The target was an Arm DNA-binding domain-containing protein from Hyphomicrobiales, possibly a single domain of it: MARHKLADSKIKSLTKPGVYGDGDGLYLRVQPSGSRSWVFIWRRFGTRREMGFGPYGSGSGHVSLAAARIKAEEARAIVGVGGEPYPHRSDH

The starting design was a helical minibinder of 91 residues: MQTVEELKAEVDVLQDEFVALYREAEALGADIEDLNAAWKDFERAQIDAQDAEDDGASEEEIARLYRRMKSILESGIVVLRAKIEEKKRRQ

The two are predicted to dock like this:
């Protein structure tokens, strides 16, 4: 599965709302409002699961491309052993 | 039969139109809750298409996902235009 398809220069120039994959479950989500945030998506027993990593940016309270990739690696490791990457999520 | 490239170009144009109308409807105070749901459906289809491409899915499967995006956006545009027209008539 390809990874690291995004670059900071491309992200900074993105104005068009949509979802933009970095690869292997990591996506940048650009809302019609202009908000930009990270989402991680995986499948469990054929069901799509989604977790947000927070808003894109470099300031306090924001998640850089590099930080989002670290969070994705951590989530993949948990998913890979059959776990749930959510701290407080209950299975339904 | 449209190619994936042709469908991507059409979706690109429709996506821009949906967003422009969405912003106009929102600024006019229209009730856009069902358009938020439509946008979520579009995002899901967009993710599915990217995943399919990454997994080496057939051109036919990828085209089907783009036709779904197109359908979602077209339906939303119709609704958005109606909401904007209604608001403008009341002003």

Every structure and binding outcome here was computed, and nothing was measured.

The binder's first helix lay against the target's loop residues Lys16, Pro17 and Pro32. Its second helix crossed the target's strands, with binder Trp39 resting on target Pro17, Gly18 and Pro32, and binder Ile47 on target Val19, Tyr27 and Ile41. Binder Gln46 and Gln50 hydrogen-bonded to the target backbone, while acidic binder side chains paired with the target's Lys5, Lys16, Arg29, Arg43 and Arg48. Each round mutated the working design, the best binder so far.

## Round 1

Introduced into the binder, Val19Thr + Trp39Gln compromised predicted affinity. Binder Thr19 still touched target Pro17, as valine had. Binder Gln39, however, reached only target Pro32, whereas the broad indole ring had also covered Pro17 and Gly18. That lost packing was the likelier cost, and the starting design stayed.

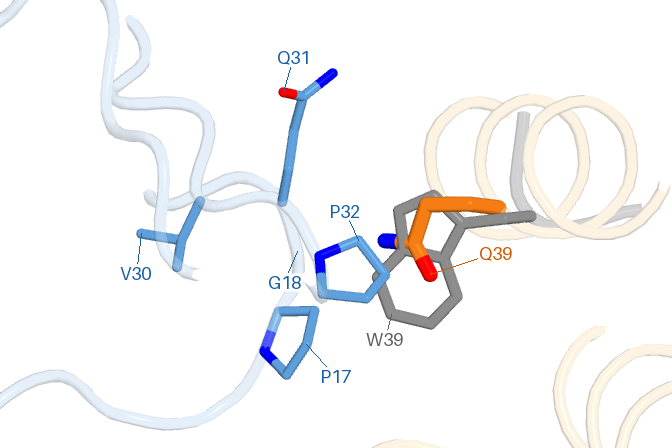
Trp39Gln near target Pro17, Gly18 and Pro32, with the old side chain gray, the new one orange and target residues blue. In every panel, a dashed line is a polar contact in that particular model; the discussion ignores those that don't recur across predictions.

## Round 2

Asp12Ser + Tyr22Trp favored binding in the prediction. Binder Ser12 traded a salt bridge to target Lys16 for a hydrogen bond and kept the backbone bond. Binder Trp22 extended tyrosine's packing on target Pro32 to Ser33, and binder Val19 also reached Pro32. Fuller coverage of this loop plausibly helped, though neither mutation was tested alone. Both entered the working design.

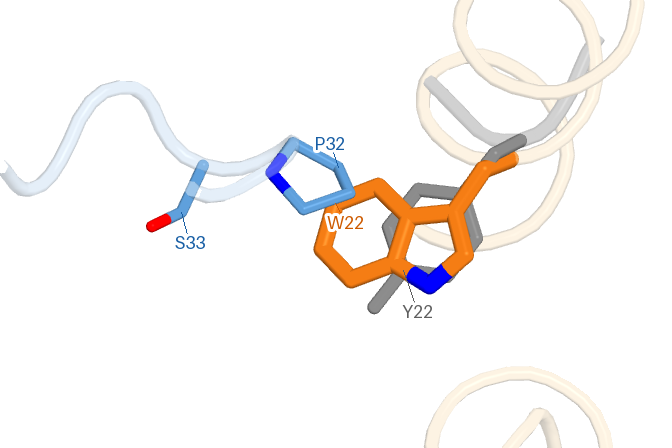
Tyr22Trp beside target Pro32 and Ser33.

## Round 3

Within the binder, Gln15Val + Gln46Arg + Gln50Glu sharply decreased predicted affinity. No reliable bound arrangement emerged, so the new contacts could not be read. All three glutamines had hydrogen-bonded to the target backbone, at Pro17, Val19 or Gly21, and replacing them together may have removed too much anchoring. The variant was dropped.

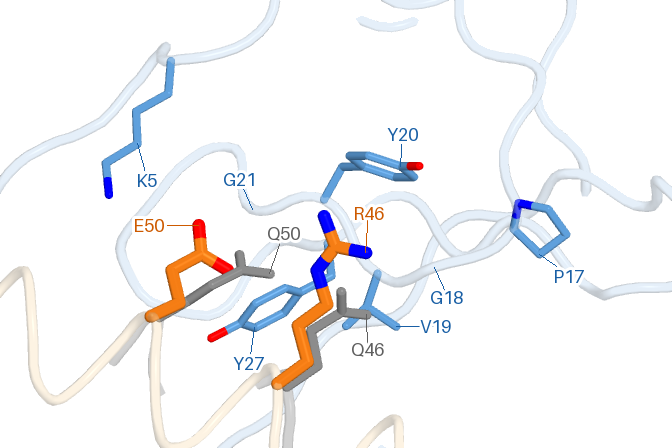
Gln50Glu and Gln46Arg, shown with target Val19, Gly21 and Tyr27.

## Round 4

Arg23Val + Glu43Gln + Asp54Gln left the modelled hold on the target far looser. Binder Val23 lost arginine's hydrogen bond to the backbone of target Pro32. Binder Gln43 still packed on target Val19 and Arg29 but, being neutral, gave up the Arg29 salt bridge, and binder Gln54 likewise lost the one to target Lys5. Any of these losses could have mattered, and none of the mutations was kept.

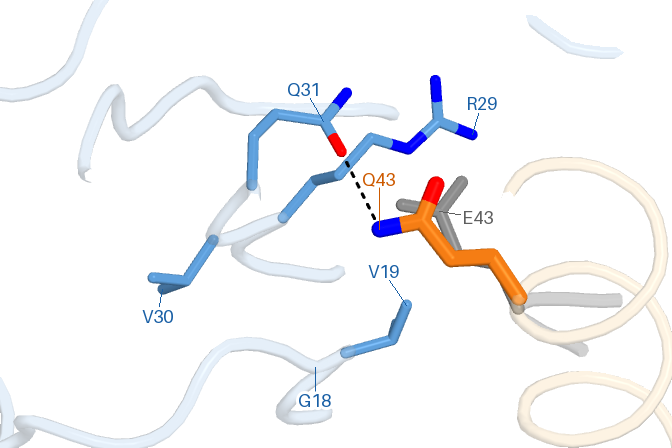
Glu43Gln near target Val19, Arg29 and Gln31.

## Round 5

For Arg23Pro + Asp51Tyr, the computed result was a large loss relative to the working design. Binder Tyr51 leaned on target Met1 in place of aspartate's hydrogen bond to Tyr27. Binder Pro23 lost the bond to target Pro32, and binder Val19 and Trp22 came off that loop too. Proline lacks the amide hydrogen a helix needs, so it may have disturbed its neighbors. The pair was discarded.

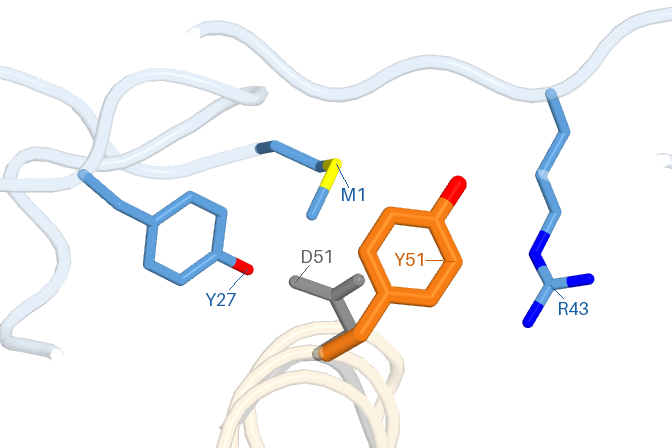
Asp51Tyr with target Met1, Tyr27 and Arg43.

## Round 6

The predicted binding call for Gln46Trp + Ile47Glu was a large loss. Binder Trp46 packed on target Val19 without glutamine's backbone hydrogen bond. Binder Glu47 gained a salt bridge to target Arg48 but put a charge against Val19, Tyr27 and Ile41, a largely nonpolar patch where shedding water was probably costly. The working design stood.

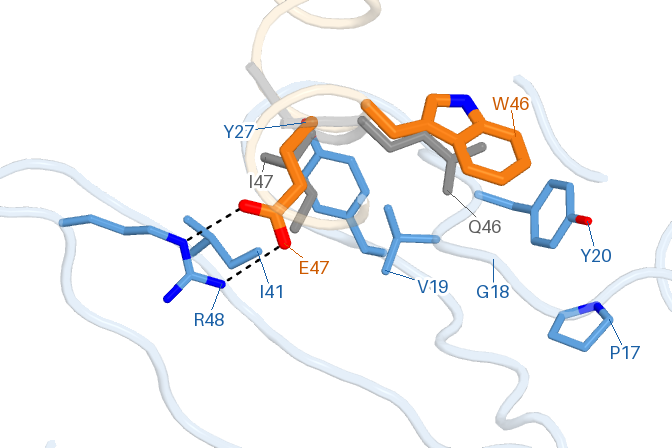
Ile47Glu and Gln46Trp against target Val19, Tyr27, Ile41 and Arg48.

## Round 7

Introducing Ser12Met + Glu43Val + Asp55Gln lowered predicted affinity. Binder Met12 only grazed target Lys16, where serine had hydrogen-bonded, and binder Val43 kept its packing but could not pair with the charge of target Arg29. Binder position 55 had hardly been in contact, so the other two seemed likelier causes. None was retained.

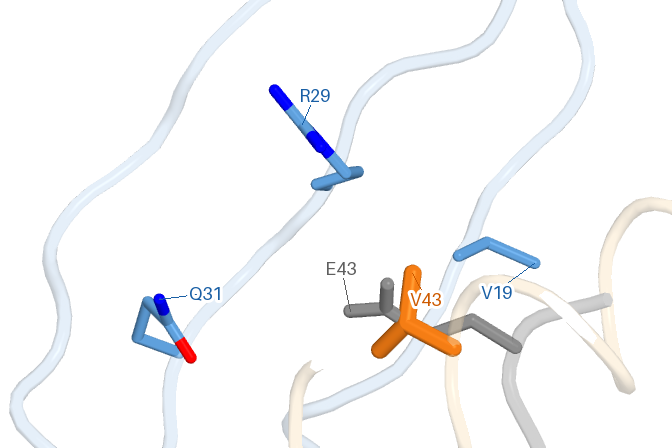
Glu43Val beside target Val19, Arg29 and Gln31.

## Round 8

Gln46Val + Ile47Leu + Gln50Leu strongly disfavored binding in the model. Binder Val46 and Leu50 lost the glutamines' bonds to the target backbone and offered almost no packing in return. Binder Leu47 left target Val19 and Tyr27, touching Ile41 and Arg48. New salt bridges from binder Asp51 and Asp55 apparently could not compensate, and the variant was set aside.

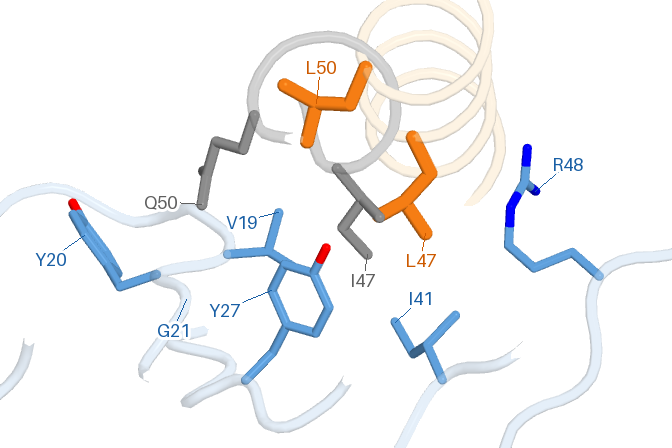
Ile47Leu and Gln50Leu near target Val19, Tyr27, Ile41 and Arg48.

## Round 9

The Asp16Gln + Trp22Glu change greatly decreased expected affinity. Binder Gln16 merely rested against target Lys16, without aspartate's salt bridge. Binder Glu22 made no lasting contact where tryptophan had covered target Pro32 and Ser33, consistent with proline suiting an aromatic face better than a carboxylate. Neither was kept.

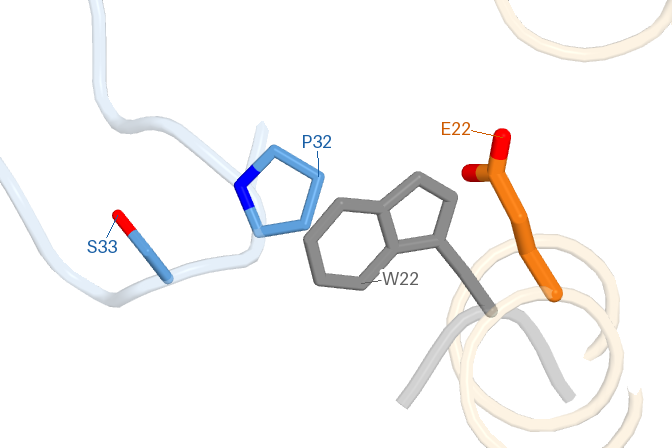
Trp22Glu by target Pro32 and Ser33.

## Round 10

Gln46Val + Gln50Phe left the predicted hold much looser than the working design's. Binder Phe50 found packing on target Tyr27, but binder Val46 scarcely reached target Val19. Both glutamines' hydrogen bonds to the target backbone were again gone, and the ring contact seemed a poor exchange. The pair was dropped.

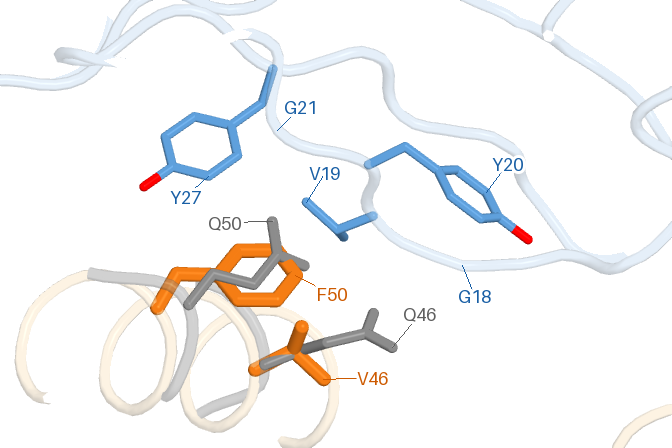
Gln50Phe and Gln46Val near target Val19, Gly21 and Tyr27.

## Round 11

For Ile47Leu + Asp48Asn, the modelled result was a loss. Binder Leu47 this time kept all of isoleucine's partners and added target Arg48. Binder Asn48 exchanged salt bridges with target Arg43 and Arg48 for a hydrogen bond to Arg48. Although binder Asp51 took up both arginines, removing a negative charge here may have hurt. The working design was unchanged.

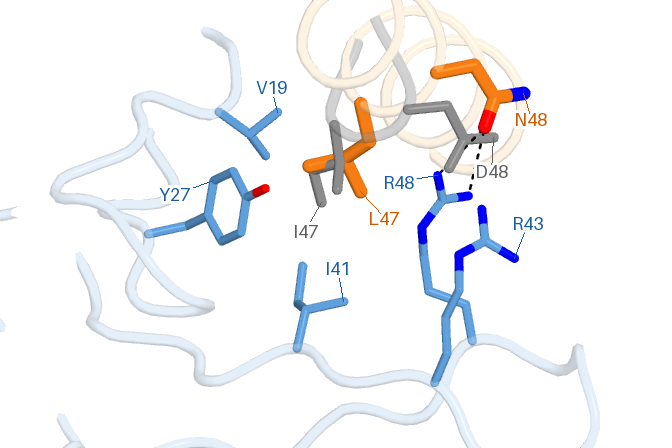
Ile47Leu and Asp48Asn facing target Val19, Tyr27, Ile41, Arg43 and Arg48.

## Round 12

The predicted call for Val19Thr + Arg44Asp + Gln50Ile was a gain. Binder Thr19 preserved valine's packing on target Pro17 and Pro32. Binder Asp44 put a salt bridge to target Arg48 where a positive side chain had sat, though it also lay near the like charge of target Glu50. Binder Ile50 gave up backbone hydrogen bonds to pack on target Val19 and Tyr27, and binder Glu43 gained a bond to target Gln31.

Unlike the earlier replacements at binder position 50, this one left Gln46 in place, which may have made the trade affordable. Credit could not be divided among the mutations, and all three joined the working design.

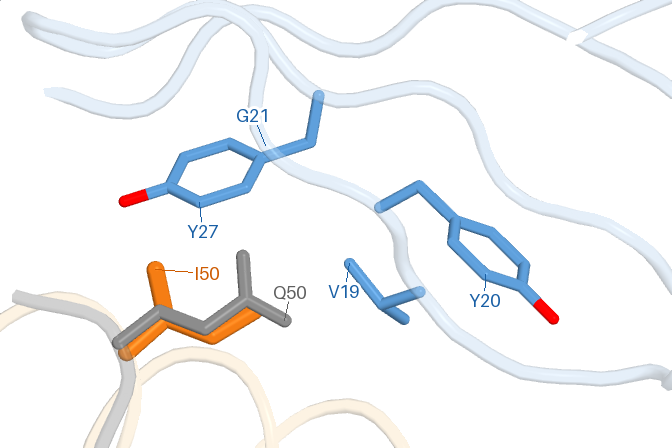
Gln50Ile beside target Val19, Gly21 and Tyr27.

## Round 13

Introduced into the new working design, Trp39Ile + Ile47Glu compromised computed affinity. Binder Ile39 touched target Pro32 but left Pro17 and Gly18. Binder Glu47 hydrogen-bonded to target Tyr27 and paired with Arg43 and Arg48, yet lost Val19. The added polar contacts apparently did not repay the lost nonpolar packing, and neither mutation was kept.

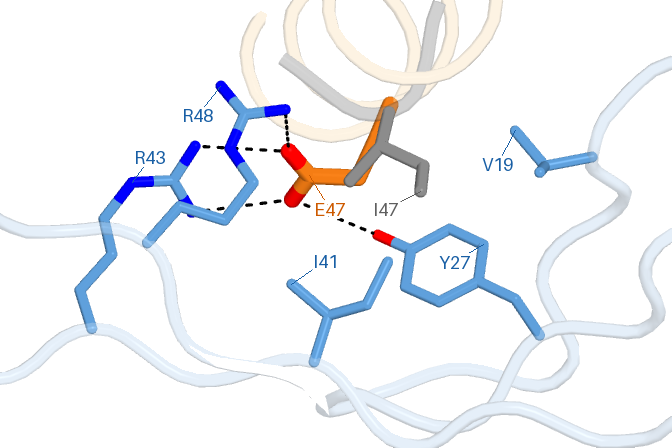
Ile47Glu among target Val19, Tyr27, Ile41, Arg43 and Arg48.

## Round 14

Ile47Val + Asp54Glu + Arg90Leu had a roughly neutral influence on predicted binding. Binder Val47, smaller but still branched and nonpolar, held target Val19, Tyr27 and Ile41 while losing Arg48. Binder Glu54 maintained the salt bridge to target Lys5, and binder position 90, in the third helix, had no stable contact either way. The working design remained.

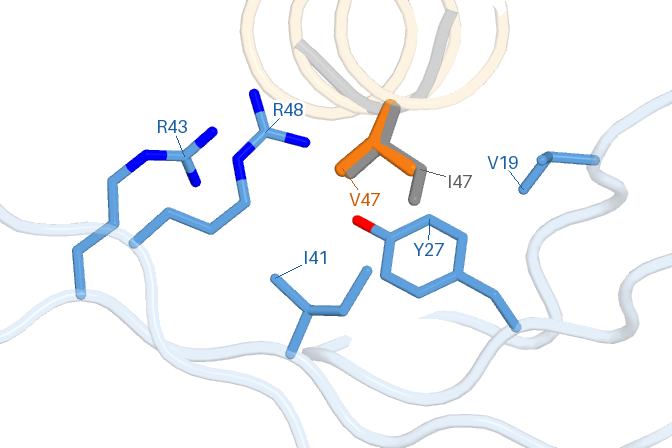
Ile47Val near target Val19, Tyr27, Ile41 and Arg48.

## Round 15

Within the binder, Gln15Trp + Asp48Tyr + Asp51Ile sharply decreased modelled affinity. Binder Trp15 kept the bond to target Pro17's backbone and added packing on Pro17 and Tyr20. Binder Tyr48 and Ile51, however, only brushed the target, forfeiting salt bridges to its Arg43 and Arg48 and the hydrogen bond to its Tyr27. Stripping both acids from this basic patch probably outweighed the extra packing, and the variant was discarded.

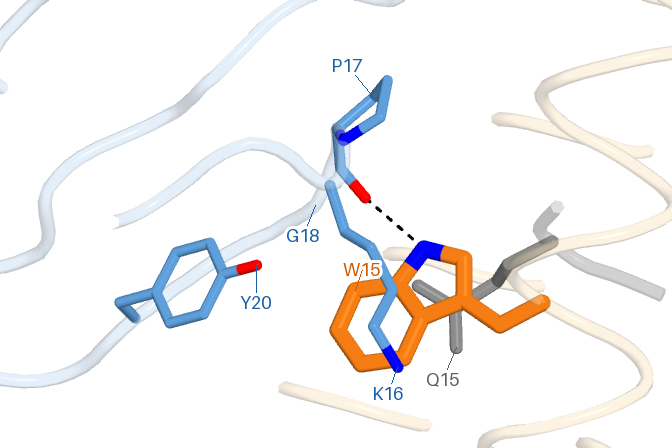
Gln15Trp against target Lys16, Pro17 and Tyr20.

## Round 16

Gln15Asn + Trp39Gln + Asp51Glu left the expected hold looser. Binder Asn15 kept its bond to target Pro17's backbone but no longer packed on Lys16. Binder Gln39 again lost target Pro17 and Gly18. Binder Glu51 added a salt bridge to target Arg48 while losing the Tyr27 hydrogen bond. Thinner packing was a plausible cause, and nothing was carried forward.

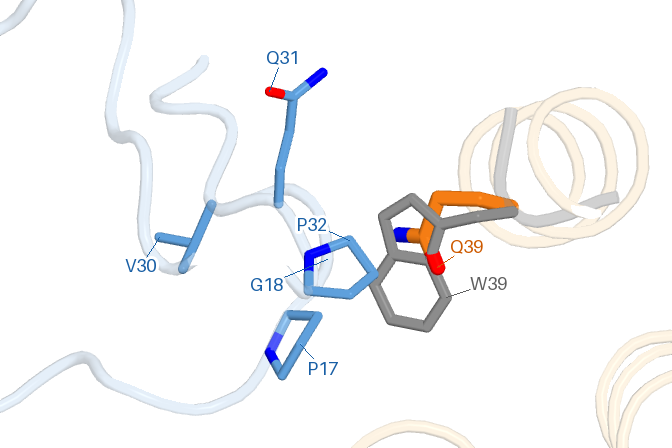
Trp39Gln with target Pro17, Gly18 and Pro32.

## Round 17

For Trp39Gln + Asp44His, the predicted result was a large loss. Binder Gln39 once more retained only target Pro32. Binder His44, probably mostly neutral, hydrogen-bonded to and packed on target Arg48 without aspartate's salt bridge. The drop exceeded those in other Trp39Gln rounds, hinting that the charge mattered, although the accompanying mutations differed. Both were dropped.

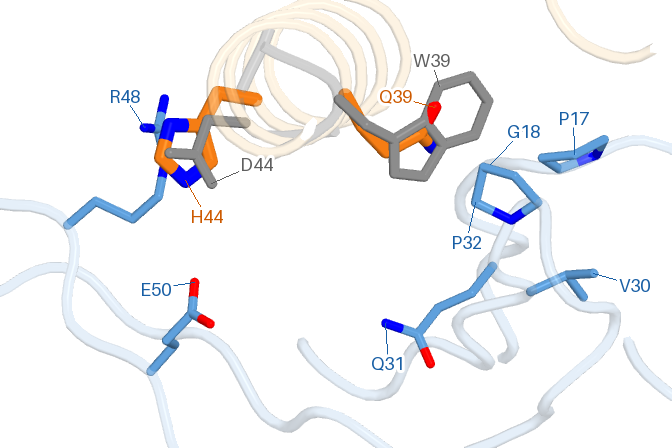
Trp39Gln near target Pro17, Gly18 and Pro32, and Asp44His near target Arg48 and Glu50.

## Round 18

The computed call for Asp44Glu + Gln46Leu + Ile47Phe was a large loss. Binder Glu44 kept the salt bridge to target Arg48 but lost the packing and backbone bond, and binder Lys40 lost a salt bridge to target Glu50. Binder Leu46 packed on target Val19 without hydrogen-bonding. Binder Phe47 kept isoleucine's partners, so the contacts did not show whether its bulk hurt. The variant was not adopted.

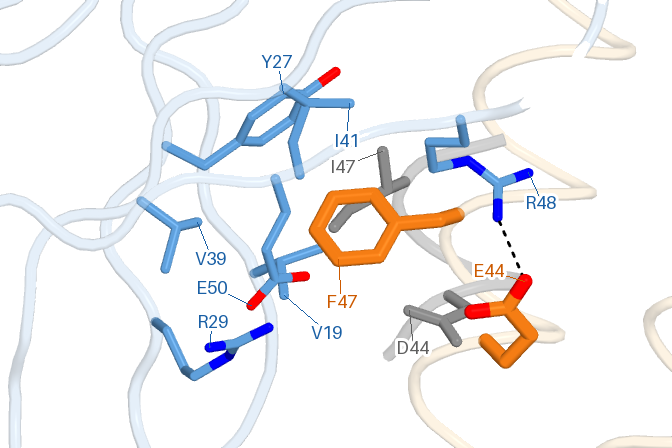
Ile47Phe and Asp44Glu with target Val19, Tyr27, Ile41, Arg48 and Glu50.

## The final design and what the target favors

The best design came from round 12 and carried Asp12Ser + Val19Thr + Tyr22Trp + Arg44Asp + Gln50Ile. It was predicted to bind better than the start, with a confidently modelled interface: MQTVEELKAEVSVLQDEFTALWREAEALGADIEDLNAAWKDFEDAQIDAIDAEDDGASEEEIARLYRRMKSILESGIVVLRAKIEEKKRRQ

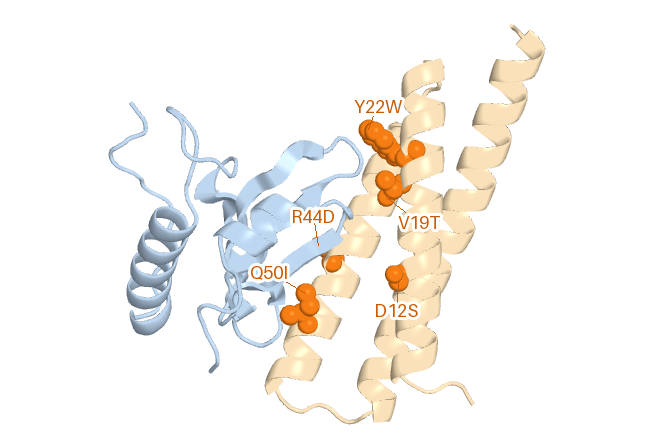
The final complex, with the target pale blue, the binder pale orange and side chains that differ from the start as orange spheres.

Because mutations always came in groups, the preferences at single positions were inferences. The predictions favored broad aromatic cover of the target's prolines, with binder Trp39 over Pro17, Gly18 and Pro32 and binder Trp22 over Pro32 and Ser33. On the target's Val19, Tyr27 and Ile41 patch they favored branched nonpolar side chains: isoleucine or valine at binder position 47, with isoleucine at 50 alongside.

They also favored hydrogen bonds to the target backbone from binder Gln15, Arg23 and especially Gln46, whose every replacement accompanied a large predicted loss. Around the target's positive charges they favored acids: binder Asp16 for Lys16, with Ser12 hydrogen-bonding nearby; Glu43 for Arg29; Asp44, Asp48 and Asp51 for Arg43 and Arg48; and aspartate or glutamate at 54 for Lys5.

The predictions argued against neutralizing those acids, shrinking either tryptophan, replacing binder Gln46, placing proline in the first helix, or putting a charge at binder position 47, even when it formed new salt bridges.